# Shaping a minibinder for an odorant binding protein

The target is an odorant binding protein from Cossinae, with this sequence: MYYLIVFSFILSLAYTKSAQQVIRLEPDVNSRLLPIITQCVSETGSDPSIVLELSSMKISNEEQFKKFVYCGFTKSDLTTAEGHWKIEKALQFYPKTVEIAPLQKAMESCNKESGQDPADTTFKIFKCFIKRTPVLISF

The starting design is a 66-residue minibinder: MSEAIKERVKEFEEMLEEAKKKGNKKGEEAVRVGLRFFLDYYKVHPEKEEELIEMFELFKKLYESQ

The two are predicted to dock like this:
Amino acid sequence: MYYLIVFSFILSLAYTKSAQQVIRLEPDVNSRLLPIITQCVSETGSDPSIVLELSSMKISNEEQFKKFVYCGFTKSDLTTAEGHWKIEKALQFYPKTVEIAPLQKAMESCNKESGQDPADTTFKIFKCFIKRTPVLISF
Amino acid sequence: MSEAIKERVKEFEEMLEEAKKKGNKKGEEAVRVGLRFFLDYYKVHPEKEEELIEMFELFKKLYESQ
Repeated sequence: MYYLIVFSFILSLAYTKSAQQVIRLEPDVNSRLLPIITQCVSETGSDPSIVLELSSMKISNEEQFKKFVYCGFTKSDLTTAEGHWKIEKALQFYPKTVEIAPLQKAMESCNKESGQDPADTTFKIFKCFIKRTPVLISF
Repeated sequence: MSEAIKERVKEFEEMLEEAKKKGNKKGEEAVRVGLRFFLDYYKVHPEKEEELIEMFELFKKLYESQ
């Protein structure tokens, strides 16, 4: 009886431990993102609904979404010319309350991905990171 | 807060109530995201009223497309 209760609790903790924490960006960071989002909607010819796709990860047009994400990363100075992430800069988007080590580890793991071009590389890393990150951003 | 900005916040709130009444979940998300970006931008850049109004129009069009 007691072992089954303790074992069930440990399994719940392990399952919860693999679940992603959801956080919101600080107002200062969020205020920097808005003009970049606006510019990238315009520059890539995207429908404004792509902003909601970023939040939900329910992508209707993968090629358009890839261009939009790459535009945003480039304007935020988050990507190299080859499309890889500048991890130290990407970590600065997160509030100080977030534990950096597991976040950095997930980024480093995903930053090994390569695609057919810089935008494809950035997007493959993005998809990898969304799955592996302990922390998701909610707008 | 200037009258122009107050008016836009009121319009966001009206759109949010409309979305909730209609059960429009995507519209509700659009308004919540838009209002949060708008208020965060205002907090940091209260003097950039033209930019705030342009950003409002973007999110209004997004809401209307839902």

The site is mostly helical. Binder helices 2 and 3 lie across target residues Pro27 to Ile37 and Pro48 to Ser55, with target Arg24 and Phe139 alongside. Structures and outcomes here are computed rather than measured, with binding changes reflecting how a model judges each variant's interface. Every trial alters the baseline, meaning the best binder so far.

## Helix 2 at the edges of the site

What happens with A30V, which enlarges a small side chain on helix 2?

Result: Predicted binding is weaker. Binder Ala30 only grazes target Leu52, whereas valine packs against it. However, binder Leu62 loses Leu52, and binder Tyr41 loses target Leu34. The local gain seems to cost packing elsewhere, and the starting design remains the baseline.

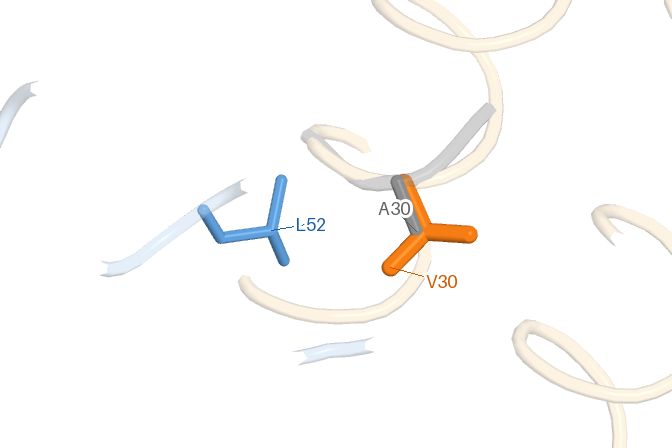
A30V beside target Leu52, with the old side chain gray, the new one orange and target residues blue. Throughout, dashed lines are the polar contacts of just the one model drawn; a bond that most other predictions lack is treated as absent in the text.

How does R36A fare, trimming a long, charged side chain on the same helix?

Result: The variant is predicted to bind worse. Binder Arg36 packs against target Arg24 and Phe139 and hydrogen bonds to the Phe139 backbone. Alanine makes no lasting contact, and binder Val33 also loses Phe139. Arginine's contacts apparently outweigh any repulsion from Arg24, and it stays.

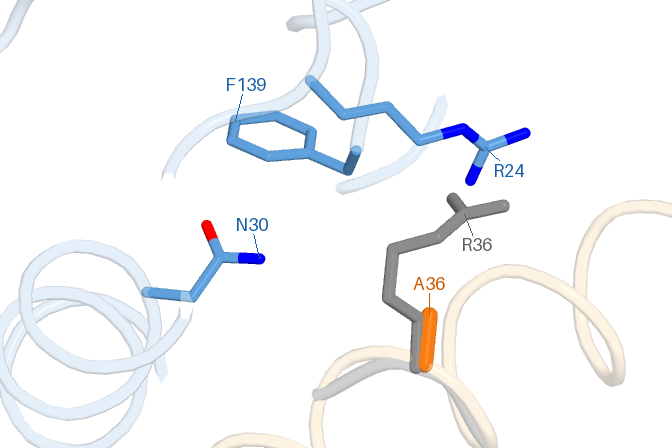
R36A with target Arg24, Asn30 and Phe139.

## The contact faces of helices 2 and 3

What follows from K43E, a charge reversal on helix 2, together with M55F on helix 3?

Result: Predicted binding is essentially unchanged. Binder residue 43 still touches target Pro27, and residue 55 still touches target Leu34. Elsewhere the binder gains packing on target Leu33 and Thr38, while its Leu62 loses target Ser49 and Leu52. These shifts may cancel, and neither substitution is kept.

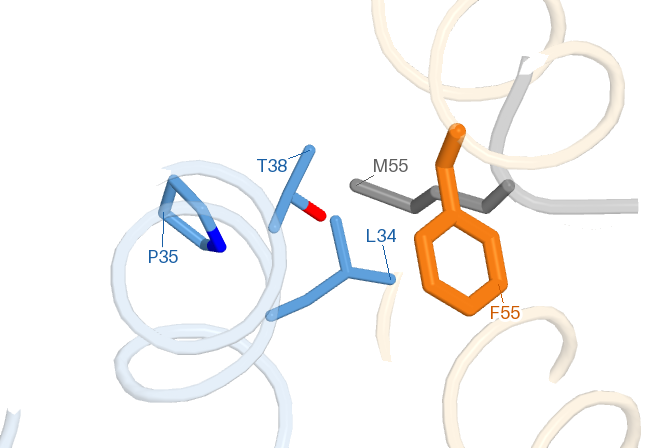
M55F with target Leu34, Pro35 and Thr38.

What about two isoleucines on helix 2, V33I and D40I?

Result: Predicted binding is far weaker, and the binder has no reliable placement. In the baseline, its Val33 packs on target Phe139, while its Asp40 touches target Pro27 and hydrogen bonds to target Asn30. Isoleucine's side chain cannot make that bond, a plausible cost, though either substitution could be responsible. Both are dropped.

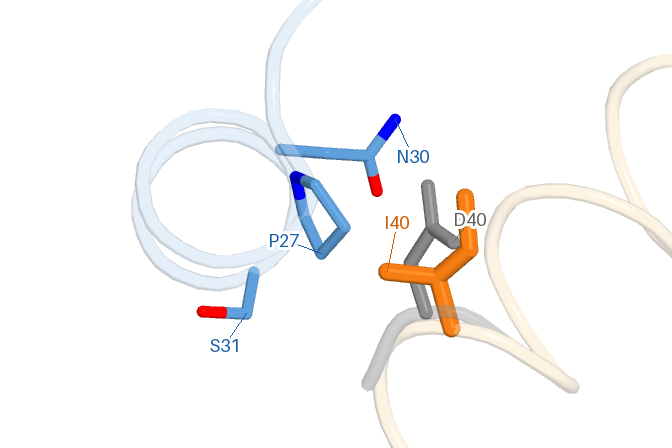
D40I with target Pro27, Asn30 and Ser31.

What does V44L do at the end of helix 2?

Result: This design is predicted to bind worse. Binder Val44 touches target Ser31, and leucine adds target Asp28. Helix 3 also picks up target Pro35 and Val41. Yet binder Arg36 loses both its packing and its hydrogen bond with target Phe139, which may outweigh the gains. The baseline stands.

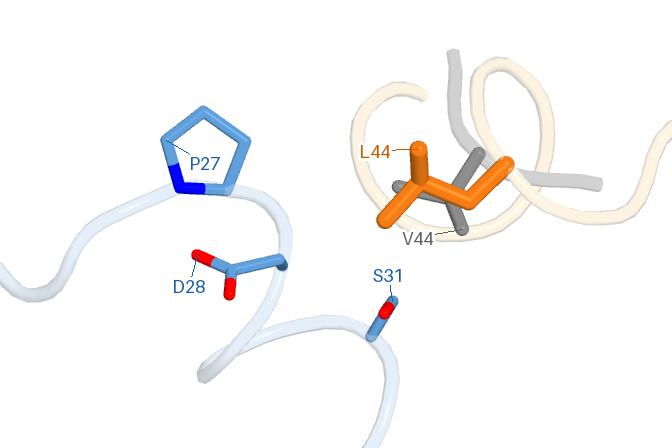
V44L with target Pro27, Asp28 and Ser31.

How do Y41Q on helix 2 and L62Y on helix 3 fare together?

Result: Predicted binding falls sharply, leaving the binder's position uncertain. Binder Tyr41 normally covers target Ser31, Leu34 and Pro35, while binder Leu62 meets target Pro48, Ser49 and Leu52. Losing one ring or accommodating another could be the trouble, and this pair cannot tell us which. Neither is retained.

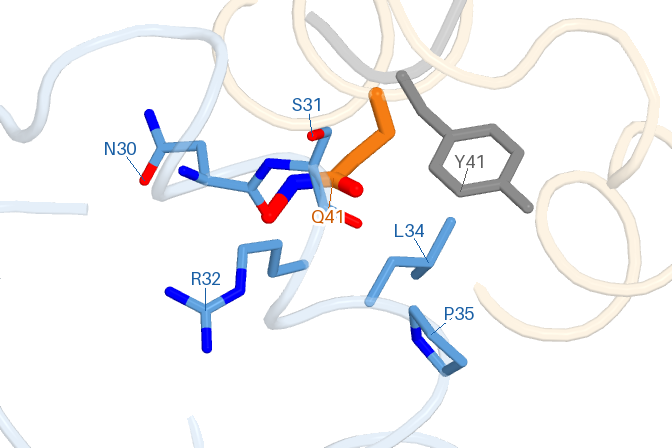
Y41Q with target Asn30, Ser31, Arg32, Leu34 and Pro35.

What comes of F59Y on helix 3 with Q66L at the binder's C-terminus?

Result: The pair is predicted to bind much worse, with no trustworthy arrangement of the complex. In the baseline, binder Phe59 packs on target Leu34, and binder Gln66 just brushes target Ser49. A hydroxyl may be poorly suited to that leucine contact, but the effects cannot be separated. Both substitutions are discarded.

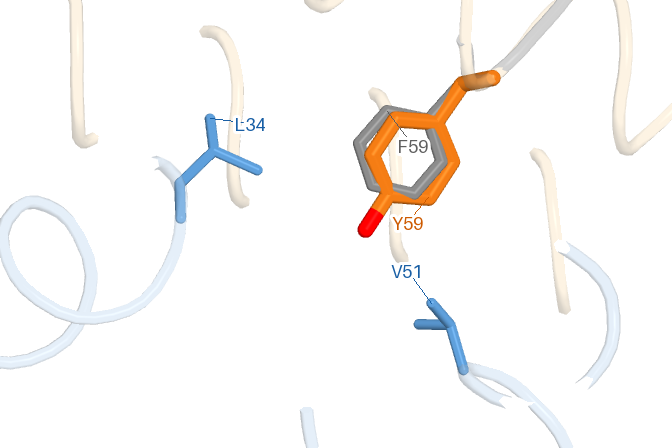
F59Y laid onto the earlier design's pose, with target Leu34 and Val51.

And Y41Q on its own?

Result: Predicted binding is much weaker, again without a dependable pose. This substitution is therefore enough to unsettle the modelled complex, leaving the effect of L62Y unknown. Flexible, polar glutamine probably cannot replace the broad ring lying across target Ser31, Leu34 and Pro35. Binder Tyr41 stays.

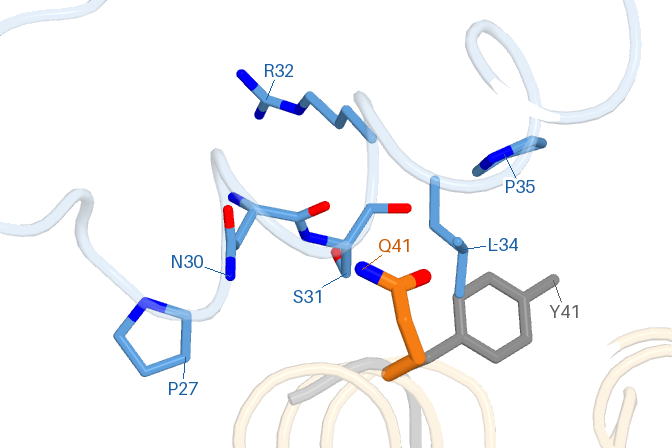
Y41Q laid onto the earlier design's pose, with target Pro27, Ser31, Leu34 and Pro35 among the residues drawn.

## Facing target Pro27 to Thr38

What does V44F do, placing a ring at the end of helix 2?

Result: Predicted binding is stronger. Where valine touches only target Ser31, phenylalanine spans Pro27, Asp28 and Ser31. Helix 3 gains target Pro35 and Val41, as it does with V44L, but binder Arg36 now keeps its contacts. Since leucine fares worse, the ring's flat shape and reach to proline probably matter more than added bulk alone. V44F enters the baseline.

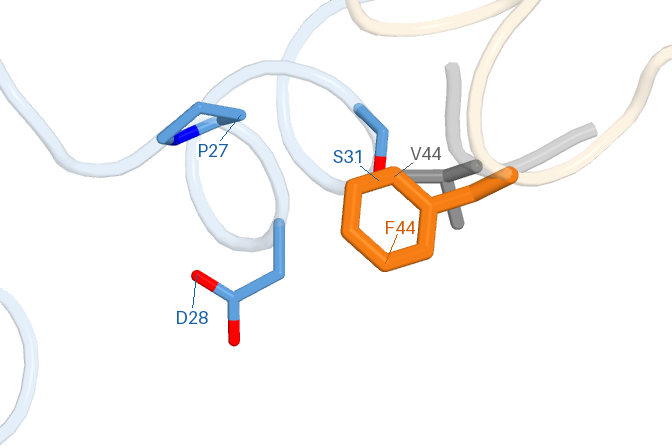
V44F with target Pro27, Asp28 and Ser31.

What happens when M55Q and K61F are combined on helix 3?

Result: The variant is predicted to bind far worse and cannot be placed with confidence. In the baseline, binder Met55 packs on target Leu34 and Pro35, while binder Lys61 has no consistent target contact. Those contacts do not reveal which substitution does the damage, and both are set aside.

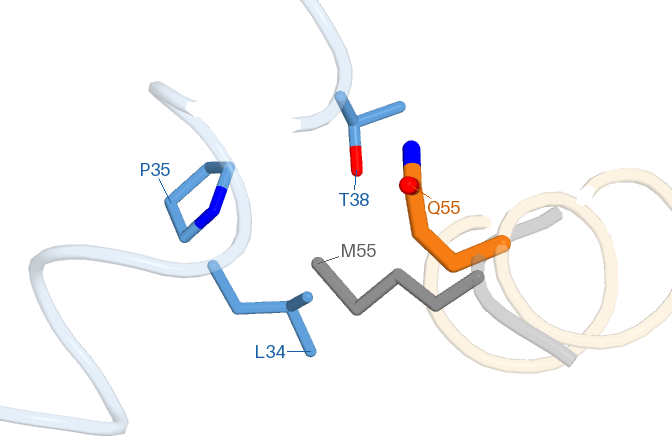
M55Q laid onto the earlier design's pose, with target Leu34, Pro35 and Thr38.

How does M55N, a shorter polar side chain at the same position, compare?

Result: Predicted binding is far stronger. Asparagine retains target Leu34 and exchanges Pro35 for Thr38, with which it forms a hydrogen bond. The surrounding packing shifts: binder Phe59 moves from target Leu34 to Pro48, binder Leu58 moves from target Val41 to Ser42, and binder Ala30 gains target Ser49. A compact amide may let the helices settle more favorably. Polarity alone is a doubtful explanation, given the glutamine pair. M55N joins V44F in the baseline.

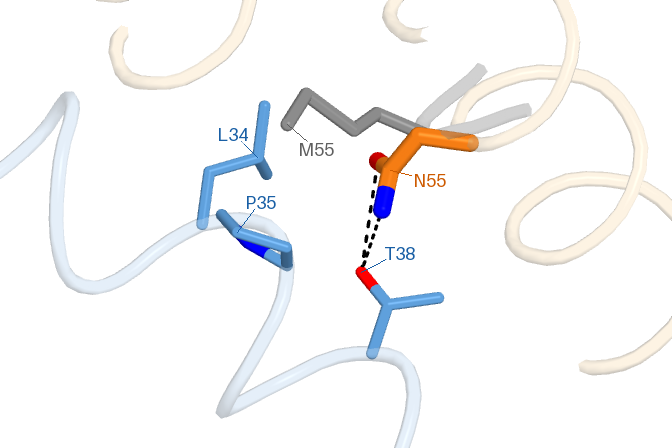
M55N with target Leu34, Pro35 and Thr38, the old binder laid onto the new pose.

What about D40E, which keeps the charge on helix 2 but adds one methylene?

Result: Predicted binding is much weaker, and no convincing pose emerges. Binder Asp40 packs against target Pro27 and Asn30 and hydrogen bonds to the latter. Glutamate may overshoot that partner. Together with the earlier isoleucine pair, this suggests that both length and polarity matter. Asp40 is kept.

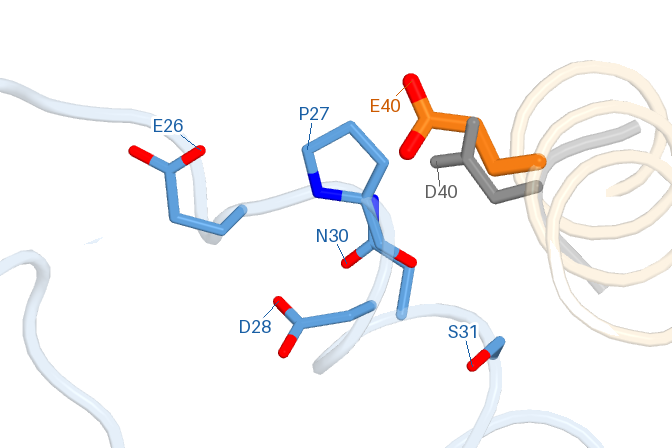
D40E laid onto the earlier design's pose, with target Pro27, Asn30 and Ser31 among the residues drawn.

## The middle of helix 2 and neighboring helix 3

How does A30V fare on this baseline when paired with Y41F?

Result: The design is predicted to bind much worse. Binder Phe41 keeps tyrosine's contacts with target Ser31, Leu34 and Pro35. Binder residue 30 gives up target Ser49 and only skims Leu52. Helix 3 also loses packing on target Thr38, Ser42 and Pro48, partly undoing the arrangement that comes with M55N. That may explain the decline, but the missing hydroxyl cannot be singled out. The baseline is unchanged.

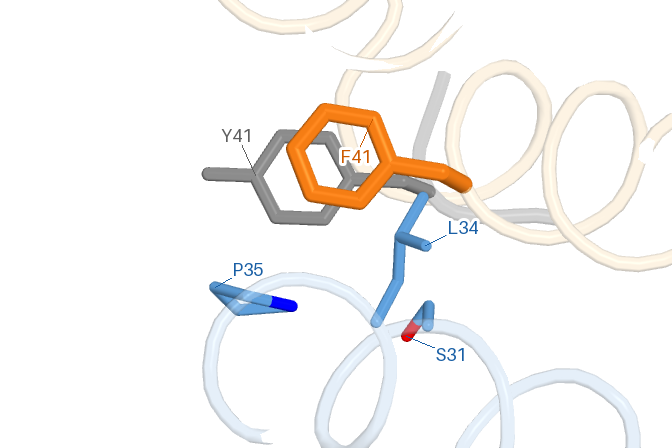
Y41F with target Ser31, Leu34 and Pro35.

And what if A30V comes with G34W, one helical turn away?

Result: Predicted binding is stronger. Binder Gly34 has no regular target contact, but tryptophan packs against target Ile37, Val41, Pro48 and Val51 and hydrogen bonds to target Thr38. Binder Val30 now meets target Pro48, Ser49 and Leu52, where alanine touches only Ser49.

The indole suits a nonpolar patch with a hydroxyl beside it, making tryptophan a plausible contributor. It is not tested alone, though, and valine's effect may depend on its surroundings. Both substitutions enter the baseline.

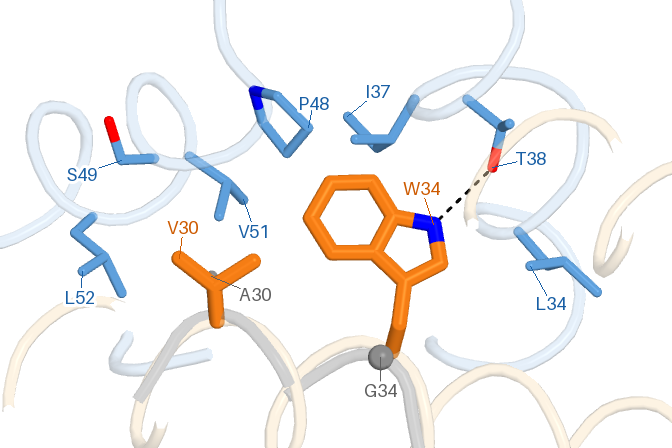
G34W and A30V with target Leu34, Ile37, Thr38, Pro48, Ser49, Val51 and Leu52.

What does L58D do, putting a charge on helix 3?

Result: Predicted binding stays about level. Binder Leu58 packs on target Thr38 and Ser42, whereas aspartate hardly reaches Thr38. Binder Asp40 and His45 also lose target Ser31, while Asp40 regains packing on target Asn30. Leucine's contacts with these small polar residues seem to contribute little, but the baseline keeps it.

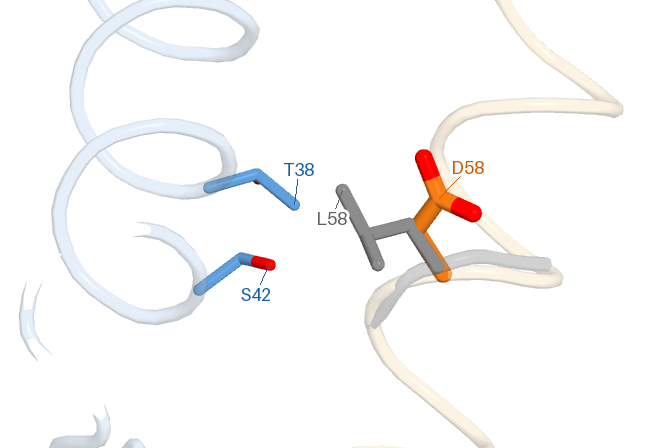
L58D with target Thr38 and Ser42.

What follows from E51Q and Y63M, near opposite ends of helix 3?

Result: There is little change in predicted binding. Binder residue 51 loses a faint contact with target Pro35, while methionine at 63 packs on target Pro48, which tyrosine only brushes. Binder Trp34 trades its hydrogen bond with target Thr38 for one to the Pro48 backbone. These exchanges may balance, and neither substitution is adopted.

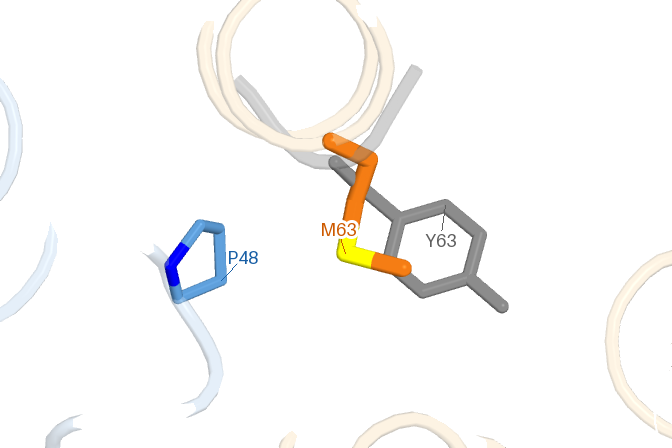
Y63M beside target Pro48.

## The whole interface

The best design carries A30V, G34W, V44F and M55N. It has a confidently modelled interface and is predicted to bind far better than the starting design.

Its sequence is: MSEAIKERVKEFEEMLEEAKKKGNKKGEEVVRVWLRFFLDYYKFHPEKEEELIENFELFKKLYESQ

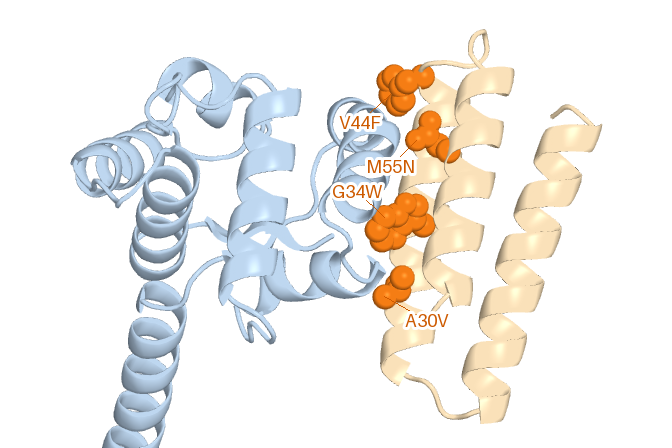
The final complex, with the target pale blue, the binder pale orange and side chains that differ from the start as orange spheres.

What does this target want from a binder? The predictions favor an aromatic face on helix 2. Binder Trp34, accompanied by Val30, covers the nonpolar patch around target Pro48 and Val51. Binder Phe37, never varied, spans target Leu33, Leu34, Ile37 and Phe139. Binder Tyr41 lies over target Leu34 and Pro35, and binder Phe44 reaches target Pro27.

They also favor particular polar side chains: binder Arg36 for the target Phe139 backbone, short Asp40 for target Asn30, and compact Asn55 against target Leu34 and Pro35. Asn55's hydrogen bond to target Thr38 is absent from the final model, so its value may lie partly in its size. Binder Phe59 and Leu62 add nonpolar packing on target Pro48, while position 58 appears tolerant.

The predictions argue against trimming Arg36, lengthening Asp40, putting glutamine at 41 or leucine at 44, and adding Val30 without Trp34. Above all, they favor new contacts that leave the rest of the interface well seated.